# Mutations in a nanobody modelled against 6-carboxy-5,6,7,8-tetrahydropterin synthase

An aspartate perched just before a helix marks this site on 6-carboxy-5,6,7,8-tetrahydropterin synthase, where acidic loops border a hydrophobic patch. All structures and effects described here were computed, and none was measured in a laboratory.

Target sequence: MYEVRVEADFVAAHFLTDYHGKCERLHGHNYRVLAHAQGTELDEGGMLFDFGILKKALREVCAQLDHRNLNDFSFFNGNPSAERIAEFIFTEIKKLSPDCPLVAVDVYETPTSRARFYQENRLVLKS

Starting nanobody: QVQLQESGGGLVQAGGSLRLSCAASGNVEFIYRLGWYRQAPGKEREFVAAITRRGSTKYADSVKGRFTISRDNAKNTVYLQMNSLKPEDTAVYYCASSSLYYWGQGTQVTVSS

Computed backbone of the complex, before any changes:
């Protein structure tokens, strides 16, 4: 099993409603994002997938979120948690690069607080 | 999204040559690897050749030495030069992406004896 991983970041604002019923003030985070691809076979150049293509896809999706108020994105349905952000980024990378064997996206809201969206391993298709 | 369009198929006598083209359009900057697959009537689709964006190539054993795959990254086009054609090369040739997610509609190659 091989894995490749790329990293990007973005800065965005959001607010959440706390469980006491109070809406938090708008605040920002420096989000750190990791995208993971996995597979069992390497291509004719010895690579699982091109780092440049995966990184470009990750950066383009992060650019959609960068310097934005995440509450403005309908995908998050008014609750732009790190979990939903990870799901969004995963989904958008797959739209840009369906050939990518993407298995997980990590979103760090702080250096020590990470959410992950993931799927089981992809099937290996014909060579 | 990406669309793949094959061209260059036709009828040729054994020993002849054809050059197939696969033009990619759309979000092509995320296409890493393109390849050729072929399917004869009543048979399973089989791998023919592939090329990565960086130029690394792979060939099925049945076509090595006869077929050459190449690409023009500026035109987002992949070519299959087919030489020394045999009747058993008769098939519909498809262009496809690395995970086989994107496919073209195919181009017919017929090699007469």
């Amino acid at each position: 099993m091989y894995e490749v991983r790329v990293e990007a970041d973005f800065v965005a604002a959001h607010f959440l409603t706390d469980y006491h019923g109070k809406c938090e003030r708008l605040h920002g985070h420096n989000y750190r994002v990791l995208a993971h691809a996995q597979g069992t076979e390497l291509d004719e150049g010895g690579m699982l997938f091109d780092f440049g293509i995966l990184k470009k896809a990750l950066r383009e999706v992060c650019a959609q979120l960068d310097h934005r108020n995440l509450n403005d994105f309908s995908f998050f349905n008014g609750n732009p948690s790190a979990e939903r952000i990870a799901e969004f980024i995963f989904t958008e990378i797959k739209k840009l690069s369906p050939d990518c064997p993407l298995v997980a996206v990590d979103v760090y809201e702080t250096p020590t607080s990470r959410a992950r969206f993931y799927q089981e391993n992809r099937l290996v298709l014909k060579s | 999204q990406v669309q793949l369009q094959e061209s260059g198929g036709g009828l040729v006598q054994a020993g002849g040559s054809l050059r197939l083209s696969c033009a990619a359009s759309g979000n092509v900057e995320f296409i890493y690897r393109l390849g050729w697959y072929r399917q004869a009537p009543g048979k399973e689709r089989e791998f023919v050749a592939a090329i990565t964006r960086r130029g690394s190539t792979k060939y099925a054993d049945s076509v090595k030495g006869r077929f050459t795959i190449s690409r023009d990254n500026a035109k987002n086009t992949v070519y299959l030069q087919m030489n020394s054609l045999k009747p058993e090369d008769t098939a519909v040739y498809y262009c496809a992406s690395s995970s086989l997610y994107y496919w073209g509609q195919g181009t017919q190659v017929t090699v007469s004896s």

Nanobody residues are numbered sequentially along the chain, and target residues are identified as such. Each variant was built on, and compared with, the best design so far, called the template.

## F30I and I51V

Introducing F30I and I51V greatly lowered predicted affinity, leaving no reliable pose. In CDR1, F30 had rested against target I53, K56, A57, L96 and S97, whereas I51 in CDR2 only grazed target E44. Isoleucine may have filled the ring's space poorly, although neither mutation was tested alone.

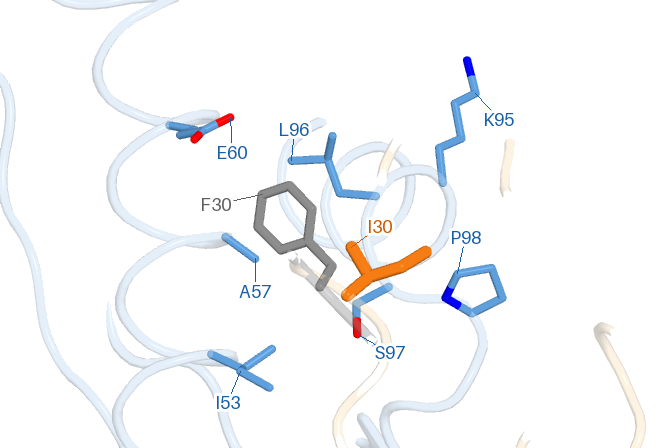
F30I is overlaid on the template's pose near target I53, A57 and L96, with the old side chain gray, the new one orange and target residues blue. In every panel, a dashed line is a polar contact in that particular model; the text follows the consensus of the predictions, so the two can differ.

## F30L and S97T

The F30L and S97T variant was predicted to bind far less strongly and could not be placed with confidence. Leucine kept position 30 hydrophobic but again removed the ring. Threonine added a methyl group where S97, in CDR3, had hydrogen-bonded to target D99, so either change could have contributed.

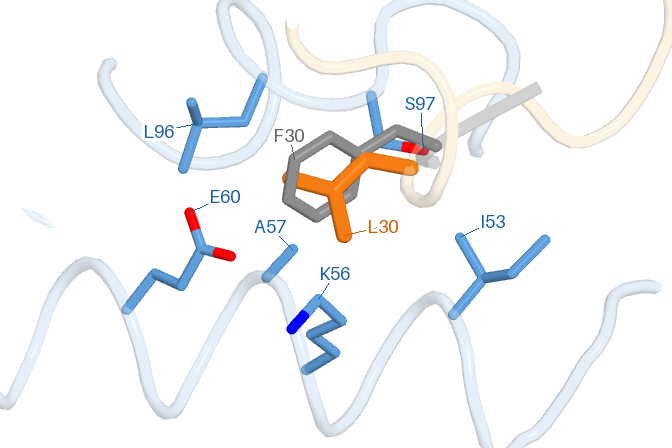
F30L is shown with target I53, K56, A57 and L96.

## Y32D and R54Y

The model estimated that Y32D and R54Y diminished binding. In CDR1, Y32 had hydrogen-bonded to target D43 and lain against target M47, F49, D50 and I53. Aspartate kept only the F49 contact and brought negative charge to an acidic loop. In CDR2, Y54 exchanged arginine's salt bridge with target D50 for a hydrogen bond, while R33 switched its salt bridge from target E44 to D43.

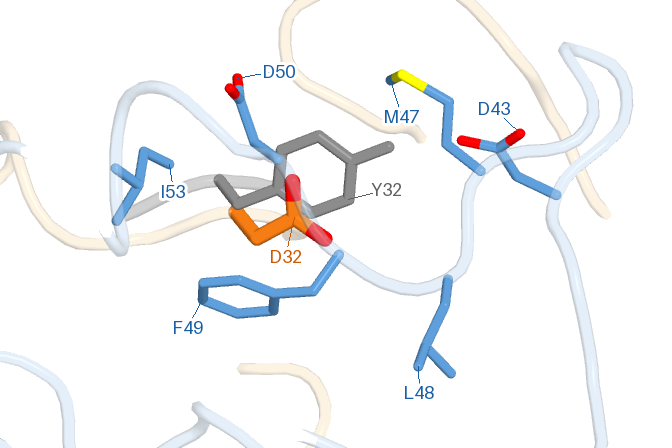
Y32D is shown with target D43, F49 and D50.

## Y32R and S98Y

According to the model, Y32R with S98Y probably lowered affinity sharply, and no dependable pose emerged. Arginine offered the acidic loop a complementary charge but sacrificed the aromatic ring. Tyrosine added bulk where S98, in CDR3, had merely brushed target D99 and K126.

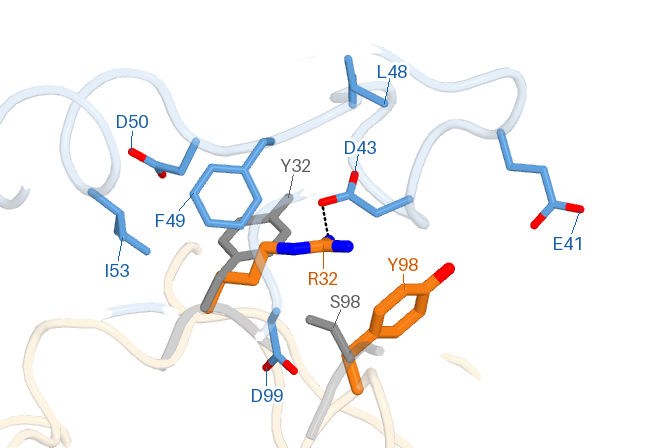
Y32R and S98Y are shown with target D43, F49, D50 and D99.

## N27V and Y32K

Combining N27V with Y32K greatly reduced predicted binding, again without a credible pose. N27, in CDR1, had only skimmed target L96. Together, the lysine and arginine variants suggested that positive charge at position 32 could not replace tyrosine's packing and hydrogen bond.

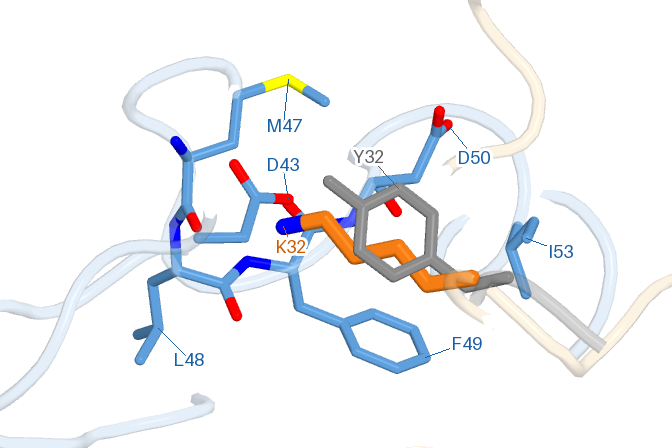
Y32K is overlaid on the template's pose near target D43, F49 and D50.

## Y32H and S99T

The binder carrying Y32H and S99T was predicted to bind more strongly and became the template. Histidine kept the hydrogen bond to target D43 and the packing against target F49 and D50. It gave up target M47 and I53 but gained a hydrogen bond to the D50 backbone, so a compact polar ring may have suited this loop. In CDR3, T99 preserved serine's backbone and side-chain hydrogen bonds to target D99.

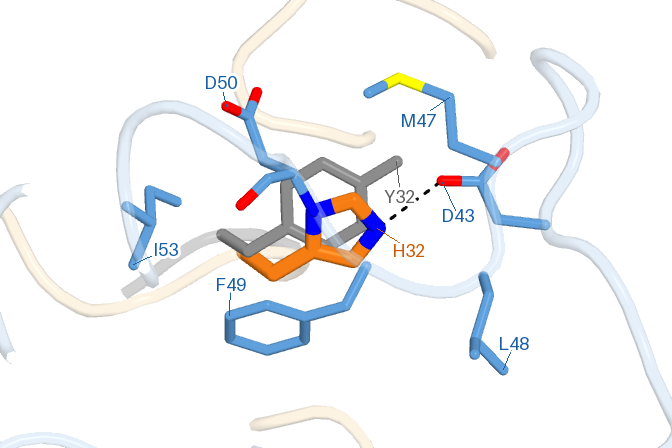
Y32H is shown with target D43, F49 and D50.

## R53S and L100F

Introducing R53S and L100F raised predicted affinity, and both were carried into the new template. In CDR2, R53 had leaned on target I53; the much smaller serine instead hydrogen-bonded to target D50, against which R54 now also packed. Position 100, in CDR3, only grazed target D99 before and after. The contacts thus pointed to serine, without isolating its effect.

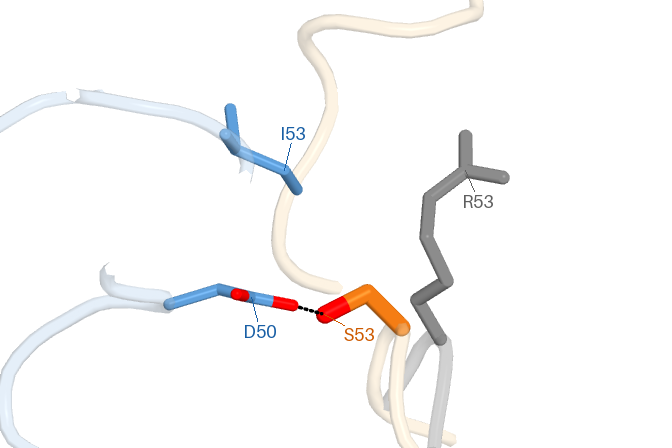
R53S is shown with target D50 and I53.

## E29V and F100K

The E29V and F100K variant was expected to bind less strongly than the template. In CDR1, valine kept the contact with target K56 and removed a negative charge near target E60, while K100 remained marginal to target D99. The contacts did not explain the decline, though glutamate's attraction to target K56 may have mattered.

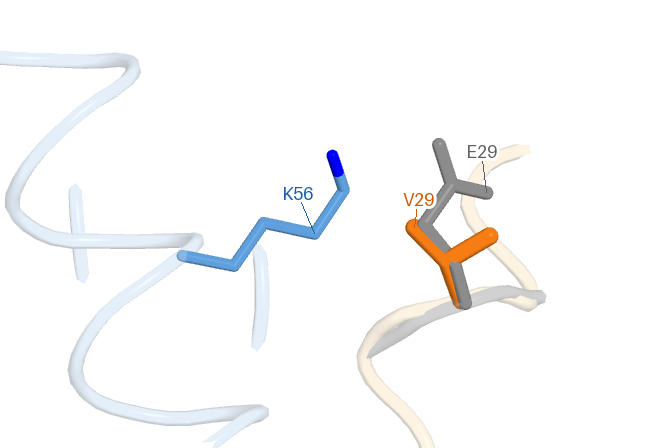
E29V is shown with target K56.

## H32Y and T99S

The model estimated that H32Y and T99S greatly diminished binding. Tyrosine regained target I53 but lost the hydrogen bond to the target D50 backbone, while S99 kept threonine's contacts. S56 gained a hydrogen bond to the target G45 backbone, but the R33 salt bridge to target E44, the S53 bond to target D50 and R54's packing on target M47 disappeared.

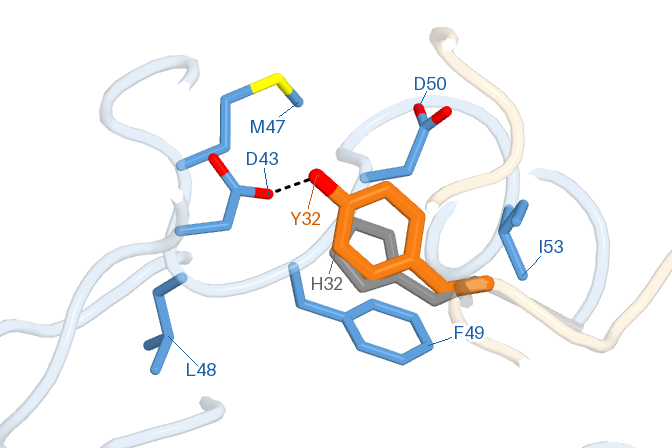
H32Y is shown with target D43, D50 and I53.

## E29G and Y101S

In the model, E29G with Y101S probably lowered affinity. Glycine gave up target K56, and serine lost the packing that Y101, in CDR3, had made against target P98. V2 and I31 reached that proline instead, but F30 left target I53, and hydrogen bonds from H32 to the target D50 backbone and from S97 to target D99 broke. The nanobody appeared to have shifted.

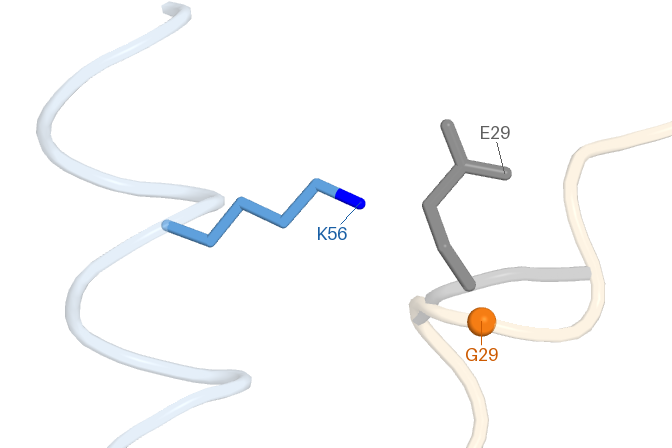
E29G is shown with target K56.

## H32Y and S98G

Pairing H32Y with S98G sharply reduced predicted binding. Position 98 remained peripheral, while the hydrogen bonds from positions 32 and 53 to target D50 and the R33 salt bridge vanished again. Similar losses with two different partner mutations implicated tyrosine, whose larger ring may have unsettled this template's polar network.

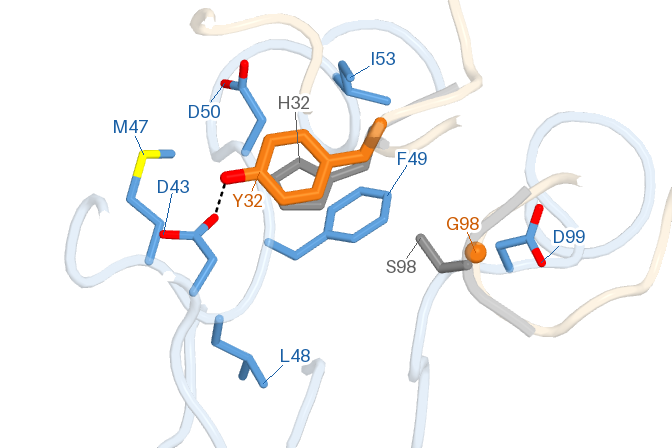
H32Y and S98G are shown with target D43, D50 and D99.

## F30Y and S56A

The F30Y and S56A binder was predicted to bind about as strongly as the template, which was retained. Tyrosine kept the backbone hydrogen bond to target S97 and all of phenylalanine's packing except that against target E60, consistent with a preference for an aromatic ring. In CDR2, A56 still touched target E44, suggesting that serine's hydroxyl was dispensable.

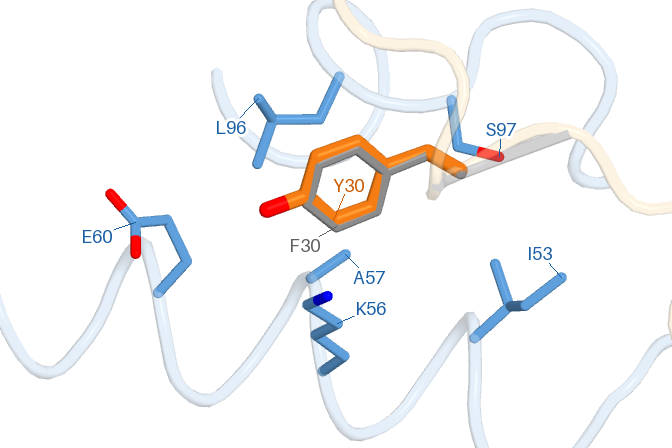
F30Y is shown with target I53, K56, A57 and L96.

## F30V and H32L

Introducing F30V and H32L greatly lowered predicted affinity and left no trustworthy pose. Valine offered the hydrophobic patch much less surface, and leucine could not reproduce histidine's side-chain hydrogen bonding. The two effects could not be separated.

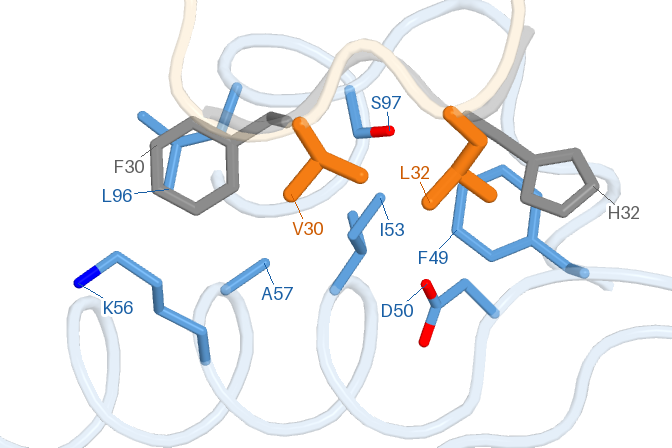
F30V and H32L are overlaid on the template's pose near target F49, D50, I53 and L96.

## S97G and Y101I

The S97G and Y101I variant was expected to bind less strongly. Isoleucine still packed against target P98, but glycine lost the hydrogen bond to target D99, and H32 lost its bond to the target D50 backbone. New contacts from S98 and Y102 to target D99, and from N27 to target L96, apparently did not compensate.

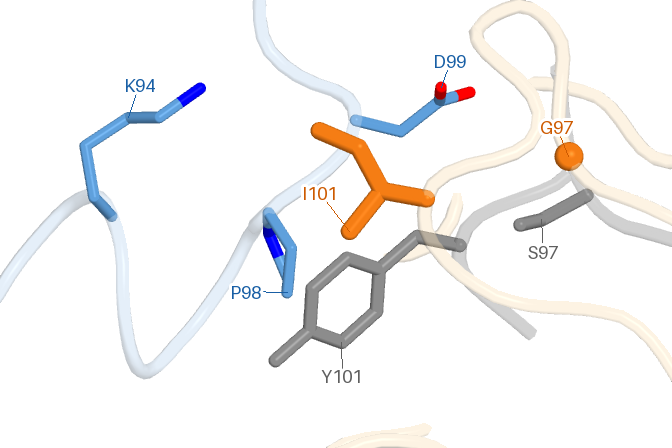
S97G and Y101I are shown with target P98 and D99.

## R33H and S97N

The model estimated that R33H and S97N greatly diminished binding. Histidine, shorter and mostly neutral, lost this CDR1 position's salt bridge with target E44 and made a backbone hydrogen bond to target D99 instead. N97 scarcely reached that aspartate, and T99 lost its backbone bond to it. F30 also left target I53 and K58 left target E44, suggesting a wider displacement.

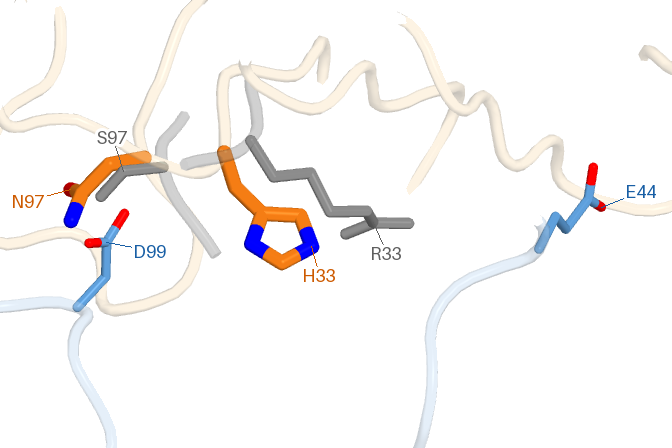
R33H and S97N are shown with target E44 and D99.

## R54S and S97T

According to the model, R54S with S97T probably lowered affinity. Serine lost the salt bridge and packing with target D50 and only brushed target M47. Because T97 kept the hydrogen bond to target D99, the missing arginine was the likelier cause.

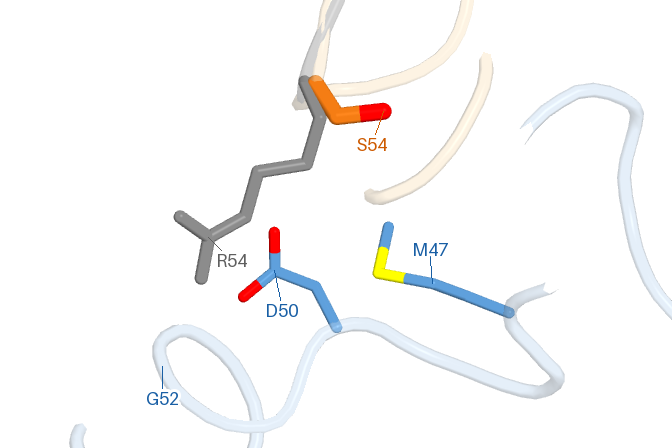
R54S is shown with target M47 and D50.

## The resulting design

The best design carried Y32H, R53S, S99T and L100F. It was predicted to bind far better than the starting nanobody, with moderate confidence in its modelled interface.

Final nanobody: QVQLQESGGGLVQAGGSLRLSCAASGNVEFIHRLGWYRQAPGKEREFVAAITSRGSTKYADSVKGRFTISRDNAKNTVYLQMNSLKPEDTAVYYCASSTFYYWGQGTQVTVSS

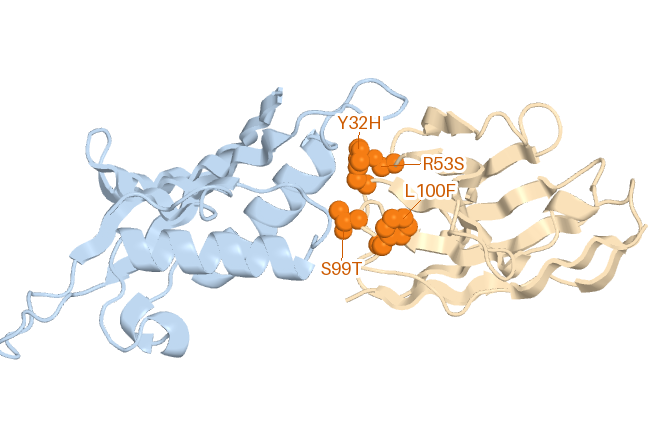
The whole final complex is shown with the target pale blue, the nanobody pale orange and the mutated side chains as orange spheres.

## What the predictions favored

Because mutations came in pairs, these preferences remained inferences. The predictions favored an aromatic ring at position 30, phenylalanine or tyrosine, against target I53, A57 and L96. The acidic loop favored histidine at 32 bridging target D43 and the D50 backbone, serine at 53 and arginine at 54 engaging target D50, and arginine at 33 pairing with target E44. In CDR3, the best design presented small hydroxyl-bearing side chains at 97 and 99 to target D99, and tyrosines at 101 and 102 to target P98.

The predictions argued against aliphatic residues at 30, against aspartate, lysine, arginine or leucine at 32, and against tyrosine there once S53 was present. Variants that gave up either arginine, E29, Y101 or the hydroxyl at 97 also fared worse. Overall, the modelled site favored an aromatic anchor on its hydrophobic patch and well-placed hydrogen-bond donors and positive charges along its acidic loops.